# Side-chain chemistry at the interface of a minibinder and a bacterial plasmid stability protein

A site that mixes hydrocarbon with charge poses a double problem: a binder has to shield the nonpolar surface from water while leaving the polar groups around it either solvated or paired. The bacterial plasmid stability protein examined here presented such a site, in which aliphatic and aromatic side chains lay among arginines, lysines, glutamates and stretches of exposed backbone.

Target sequence: MKYLLDTNVISEIRKRNSNPRVLSYMRNIPIEDLFLSVVCIGEIAKGIEKLPLGKKKEELAYWLDSAVPEQFADCILPLDSECMQEWGRMCAKSKRTLPVLDSLIAATALVHRLILLTRNISDFEDIPGLSCISPWNGKH

The starting binder was a three-helix protein of 66 residues: EEEESLSERAREFVMALLNNNPPNKRTIVIVAFFLGIFLIASDDDDDDDELLDLFSDLMRQARRAR

All structures and outcomes described here were computed, and none was measured. Each variant was built on the best design so far and compared with it. Target residues are identified as such, and all other residues belong to the binder.

## The central helix and the nonpolar core

The first variant combined I30F, G36A, I37Q and S42A, and its predicted hold on the target was firmer than that of the starting design. In helix 2, F30 kept the isoleucine's contacts with target I31 and C75 and also reached target L34 and L36. A36 placed a methyl group against target W63, while Q37 lay against target I10 and I44 and hydrogen-bonded to target R14. Loop residue A42 retained the backbone hydrogen bond to target K56. Fuller nonpolar packing and the new polar bond may both have contributed, and all four substitutions were carried forward.

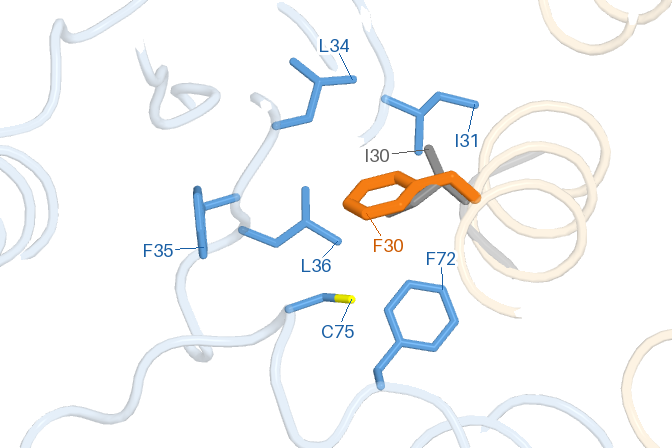
I30F beside target I31, L34, L36 and C75, with the old side chain in gray, the new one in orange and target residues in blue. In every panel, a dashed line is a polar contact in that particular model; the text follows the consensus of the predictions, so the two can differ.

With L6D, F33V, A41V and D46Y, binding was expected to be comparable. The smaller V33 still met target L36 and W63 but no longer reached target I10, I44 or F72, and Y46 gave up a salt bridge to target R16. Additional contacts, including one between V41 and target S11, may have compensated. The variant was not adopted.

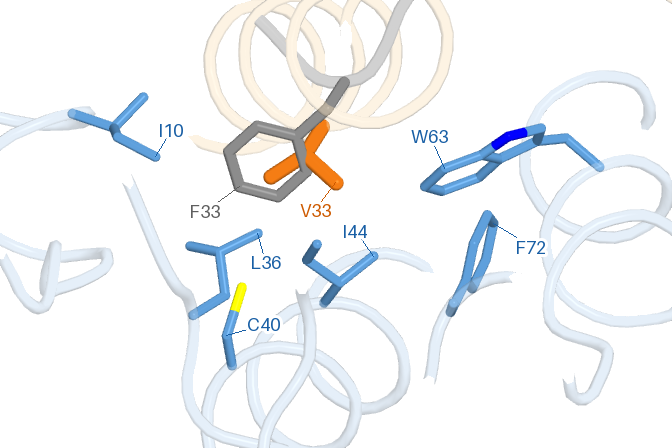
F33V among target I10, L36, I44, W63 and F72.

Bearing N21R, F30W, F55D and A62T, the binder was predicted to bind far less strongly. Although W30 extended to target L5 and F72, R21 lost the asparagine's hydrogen bond to the backbone of target I31. In helix 3, D55 replaced a ring resting on target L60 and W63 with a carboxylate near target E59. Lost packing and charge repulsion plausibly outweighed anything the larger indole offered.

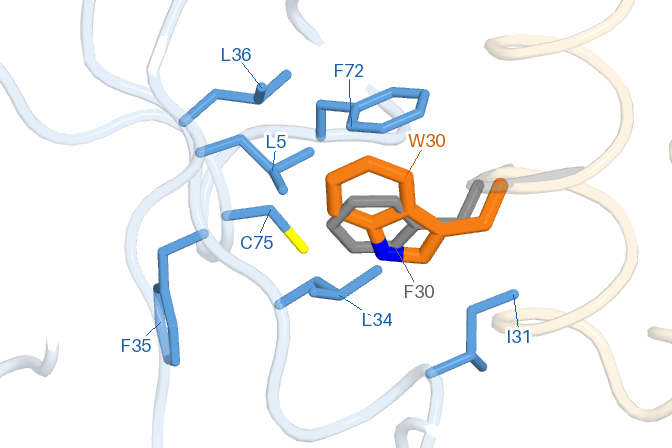
F30W with target L5, I31, L34, L36, F72 and C75.

The combination of F13A, V29M, F33E and Q37A hurt modelled binding severely. A13 withdrew from target L23, M26 and R27, and A37 could not hydrogen-bond to target R14, although M29 found contacts with target W63 and V68. E33 put a carboxylate against target L36 and I44, nonpolar neighbours that probably could not repay the cost of stripping water from a charge.

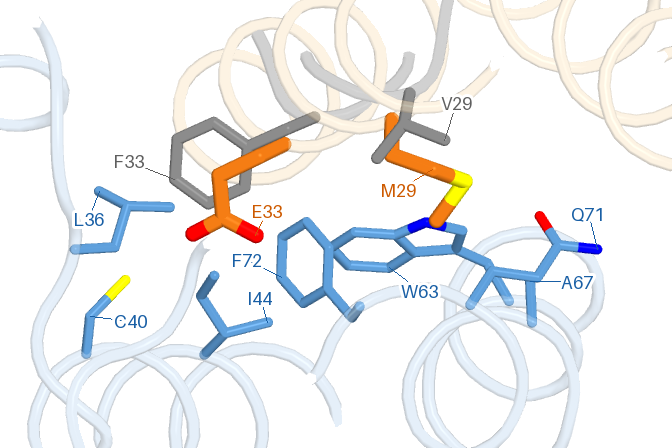
F33E and V29M near target L36, I44, W63 and F72.

## The flanking helices and the polar rim

The computed outcome of R9A, L17A, L39K and D43L was a large loss of binding. In helix 1, R9 had lain along target R16 and hydrogen-bonded to its backbone, while L17 had covered target R27 and I31. Alanine was too short for either role. K39 preserved the leucine's contacts with target K56 and L60, and position 43 had no stable partner before or after, so the helix 1 truncations were the likelier cause.

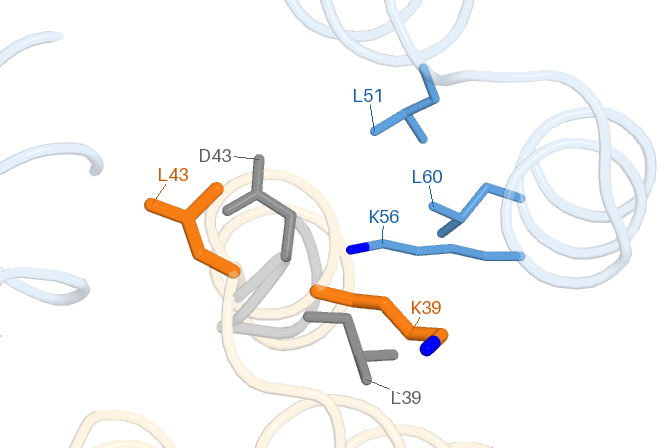
L39K and D43L, shown with target L51, K56 and L60.

Judged against the best design so far, the variant with A32Y, L39Y, I40V and F55K had a looser predicted hold. Y39 added a hydrogen bond to target E59, whereas Y32 only grazed target W63. V40 shifted from target G47 and I48 to target R14 and L60, and K55 lost the phenylalanine's packing against target L60 and W63. The new polar bond apparently did not make up for the disturbed nonpolar contacts.

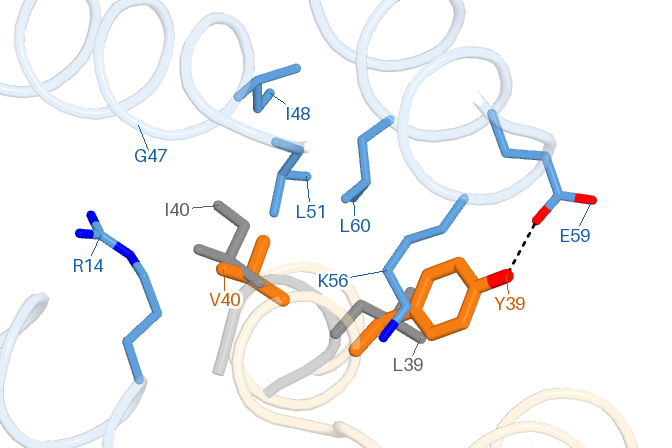
I40V and L39Y amid target R14, G47, I48, K56, E59 and L60.

When K25E, L39F, D43T and L52I were introduced, binding was expected to be poorer. F39 touched the same residues as leucine, but the β-branched I52 retained only target K55, losing target K56 and E59. E25 reversed a charge at the margin, near target Q71. The reduced reach at position 52 offered a possible explanation, although the contact changes were modest.

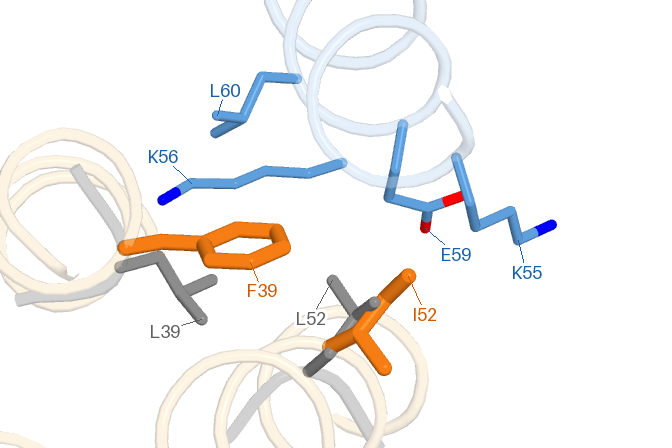
L39F and L52I alongside target K55, K56, E59 and L60.

Carrying R9E and V29Y, the binder was modelled as binding less strongly. Y29 stayed against target Q71 and F72 and added a hydrogen bond to the glutamine. E9, however, lost the bond to the backbone of target R16, as would be expected when a hydrogen-bond donor gives way to a carboxylate. F33 also parted from target F72, so crowding by the tyrosine may have shared the responsibility.

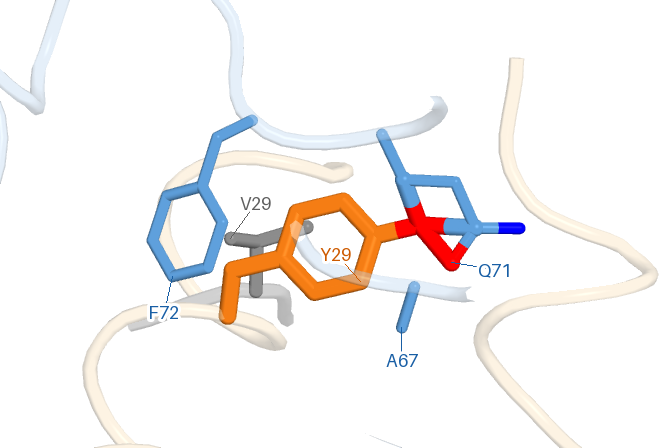
V29Y next to target A67, Q71 and F72.

Binding was next computed for L17Q, R26L, I40W and F55M, which together hurt it greatly. L26 still rested on target I31 and C75 but could not reproduce the arginine's hydrogen bonds to the backbone of target I31 and L34. Q17 lost target R27, M55 lost target L60, and the bulky W40 exchanged target I48 for target R14 and I44. The damage was too widespread to assign to one position.

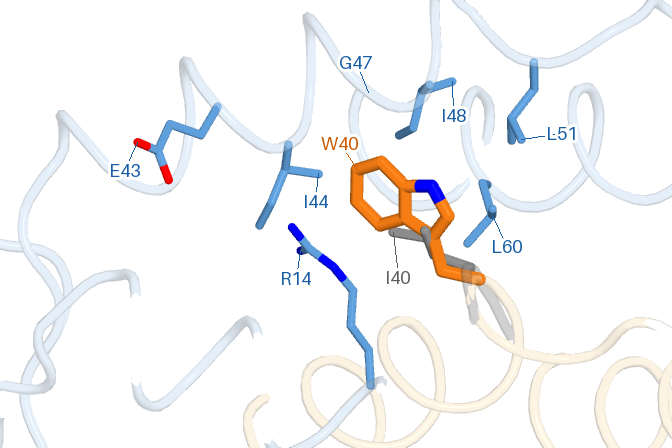
I40W surrounded by target R14, I44, G47 and I48.

## The aromatic patch and the edges of the core

For F33V, A42V, D48E and A62F, the predicted outcome was essentially no change in engagement. V33 lost target I10 and F72, while F62 settled against target Q71. E48 maintained the salt bridge to target K56, and V42 the backbone hydrogen bond to it. Valine had again been accommodated at position 33, suggesting that nonpolar character mattered more there than the ring itself. None of these substitutions was retained.

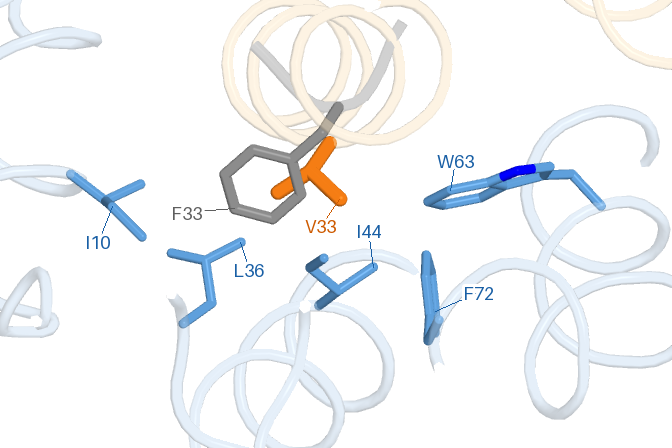
F33V viewed with target I10, L36, I44, W63 and F72.

The variant with F13L, V29A, M59Q and A62V had a firmer modelled hold than the best design so far. L13 and A29 each covered less of the target than their predecessors, keeping target R27 and F72, respectively. In helix 3, Q59 remained against target W63 and gained a hydrogen bond to target Q71, which V62 now also contacted. Elsewhere, E12 paired with target R27 and F30 reached target F72. The smaller side chains may have let their neighbours seat more closely, and the whole set was carried forward.

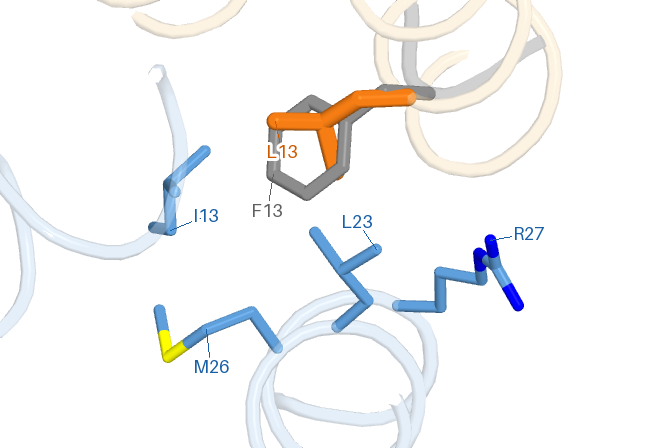
F13L facing target I13, L23, M26 and R27.

With R9A, A32N, Q37M and D49E, binding was expected to be far poorer. A9 again forfeited the backbone hydrogen bond and packing at target R16. M37 kept target I10 and I44 and added target T7, but lacked the polar amide of glutamine, while N32 and E49 had little or no contact. L17, F33 and F34 each lost some nonpolar packing, suggesting a disturbance that spread beyond the substituted positions.

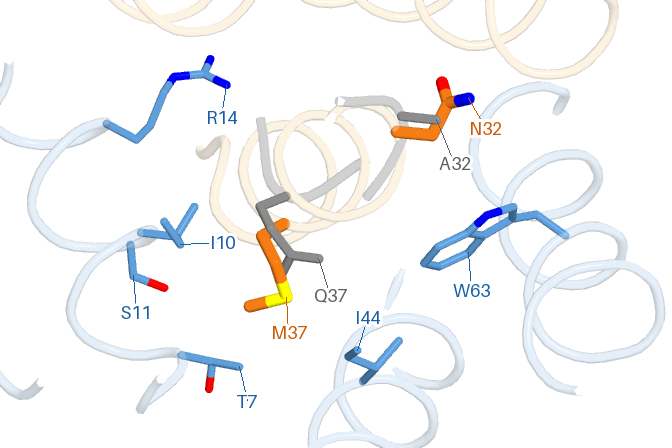
Q37M and A32N with target T7, I10, R14, I44 and W63.

## Helix 1 and the peripheral contacts

Bearing L17S and D44L, the binder was predicted to bind less strongly. L17 had packed against target I31, which the short, polar serine scarcely reached. Loop position 44 made no lasting contact in either form, although nearby A42 lost its backbone hydrogen bond to target K56. Uncovering the target's isoleucine was the most direct explanation, but an effect through the loop remained possible.

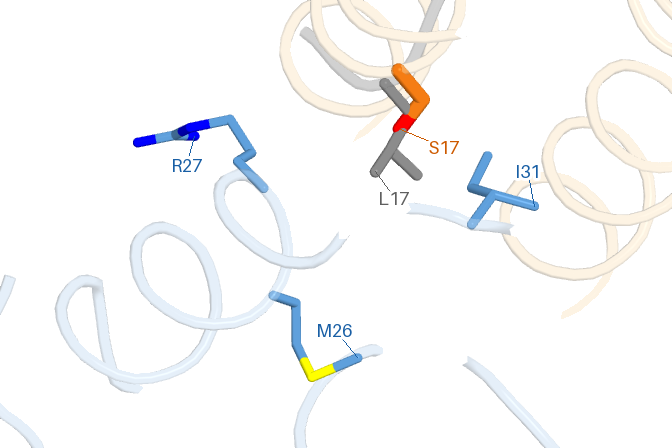
L17S opposite target M26, R27 and I31.

Together, R9A, K25G, Q37M and R66Q hurt computed binding markedly. A9 was detached from target R16, and the salt bridge between E12 and target R27 disappeared. M37 met target I10 and I44 just as glutamine had, and Q66 remained free. The loss of R9 was again a plausible contributor, while glycine at position 25 may also have destabilized helix 2.

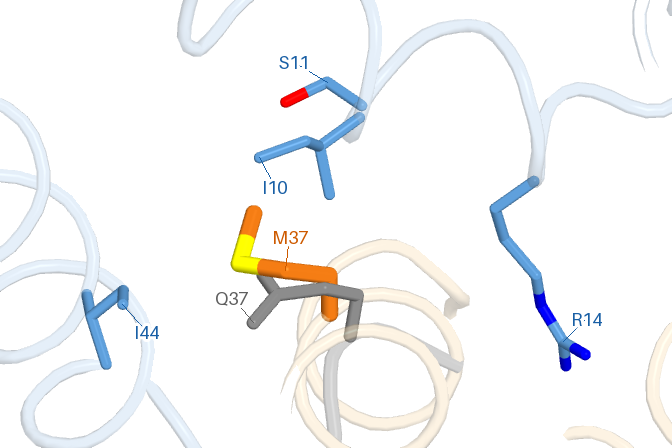
Q37M among target I10, S11, R14 and I44.

The modelled outcome of A10G and D48T was no appreciable change in engagement. T48 stayed against target K56 but could not form the aspartate's salt bridge, and position 10 made no persistent contact. That ion pair therefore seemed dispensable, as can happen where water competes for both charges. The pair of substitutions was set aside.

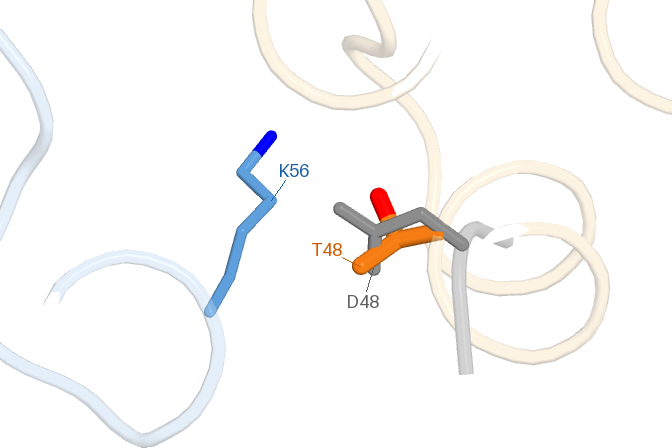
D48T beside target K56.

When V31A accompanied D48T, the predicted hold was firmer than that of the best design so far. T48 again touched target K56 without a salt bridge, and neither V31 nor A31 engaged the target. Elsewhere, I40 gained target R14 and D43 paired with target R16, while S56 lost its hydrogen bond to target E59. Comparison with the preceding variant suggested an indirect benefit from V31A or a hidden cost of A10G, but the local contacts did not explain the gain. Both V31A and D48T were carried forward.

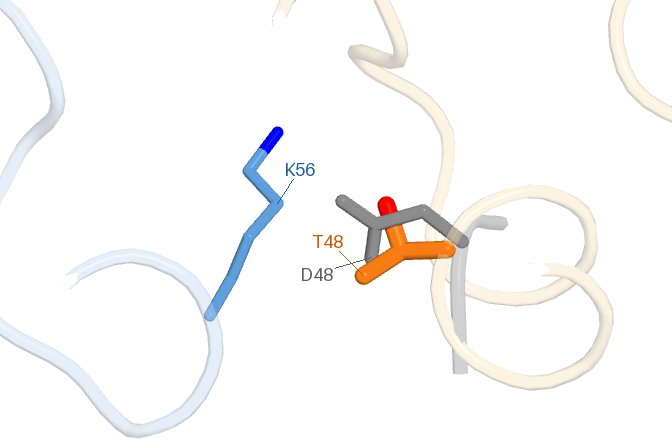
D48T and target K56 in the variant that also carried V31A.

With E3D and L17I, binding was expected to remain comparable. Isoleucine preserved the leucine's contact with target I31, and position 3 stayed clear of the target. In view of the earlier alanine, glutamine and serine variants, position 17 appeared to favor aliphatic bulk while tolerating a change in branching. The design was left as it stood.

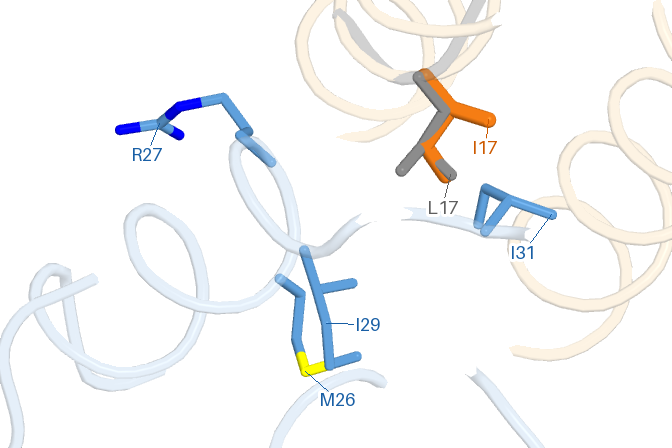
L17I near target M26, R27, I29 and I31.

Carrying E3D, N21S, R26A and T48V, the binder was computed to bind less strongly. N21 had hydrogen-bonded to the backbone of target I29 and I31, and R26 to that of target I31 and L34. Their shorter replacements only brushed this loop. Since V48 kept its contact with target K56, the missing backbone bonds and associated packing were the probable cause.

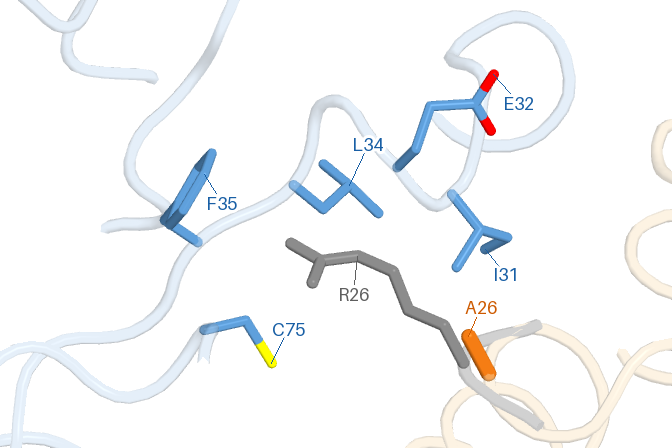
R26A with target I31, E32, L34 and C75.

For L13F and S56R, the predicted outcome was little or no change in engagement. F13 added target L23 to the leucine's contacts with target M26 and R27, and R56 formed a salt bridge with target E59. Meanwhile E12 lost its salt bridge to target R27, which may have offset those additions. Neither substitution was kept.

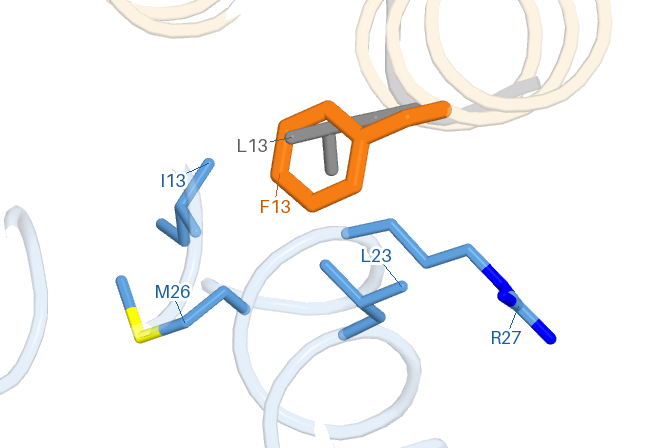
L13F alongside target I13, L23, M26 and R27.

## The assembled interface

The best design overall contained F13L, V29A, I30F, V31A, G36A, I37Q, S42A, D48T, M59Q and A62V. It was predicted to bind far better than the starting design, and its interface was modelled with confidence.

Final sequence: EEEESLSERARELVMALLNNNPPNKRTIAFAAFFLAQFLIAADDDDDTDELLDLFSDLQRQVRRAR

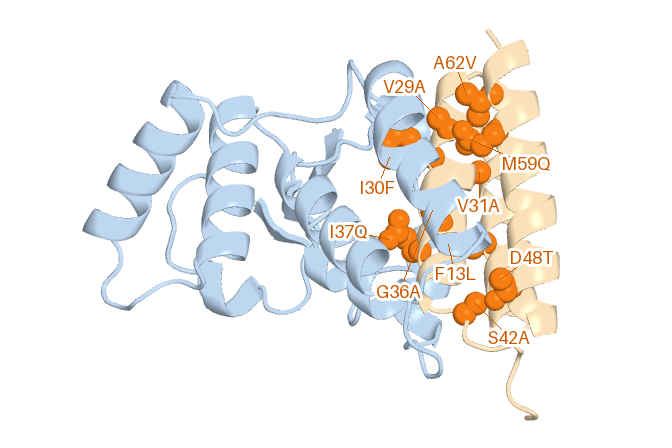
The final complex, with the target in pale blue, the binder in pale orange and side chains that differ from the start as orange spheres.

The predictions favored a binder with a largely nonpolar face on helix 2, although every preference was inferred from substitutions made in groups. F30, F33 and F34 formed the centre of that face, covering target L5, I10, I13, L34, L36, I44, W63 and F72. Position 33 accepted valine, whereas glutamate there accompanied a large predicted loss. Around this core, the favored designs had alanine at 29 and 36, glutamine at 37 within reach of target R14, and isoleucine at 40. The flanking helices extended the nonpolar cover through leucine or isoleucine at 17, leucine or phenylalanine at 13, and phenylalanine at 55 against target L60 and W63.

At the rim, the predictions favored side chains able to donate hydrogen bonds to the target's backbone, namely R9, N21 and R26, together with Q59 and V62 beside target Q71. Individual salt bridges at 48 and 56 appeared to matter less. The changes to avoid, on this computed evidence, were replacing those backbone-binding residues, placing small or polar side chains at 17, giving up the ring at 55, and introducing charge into the nonpolar core.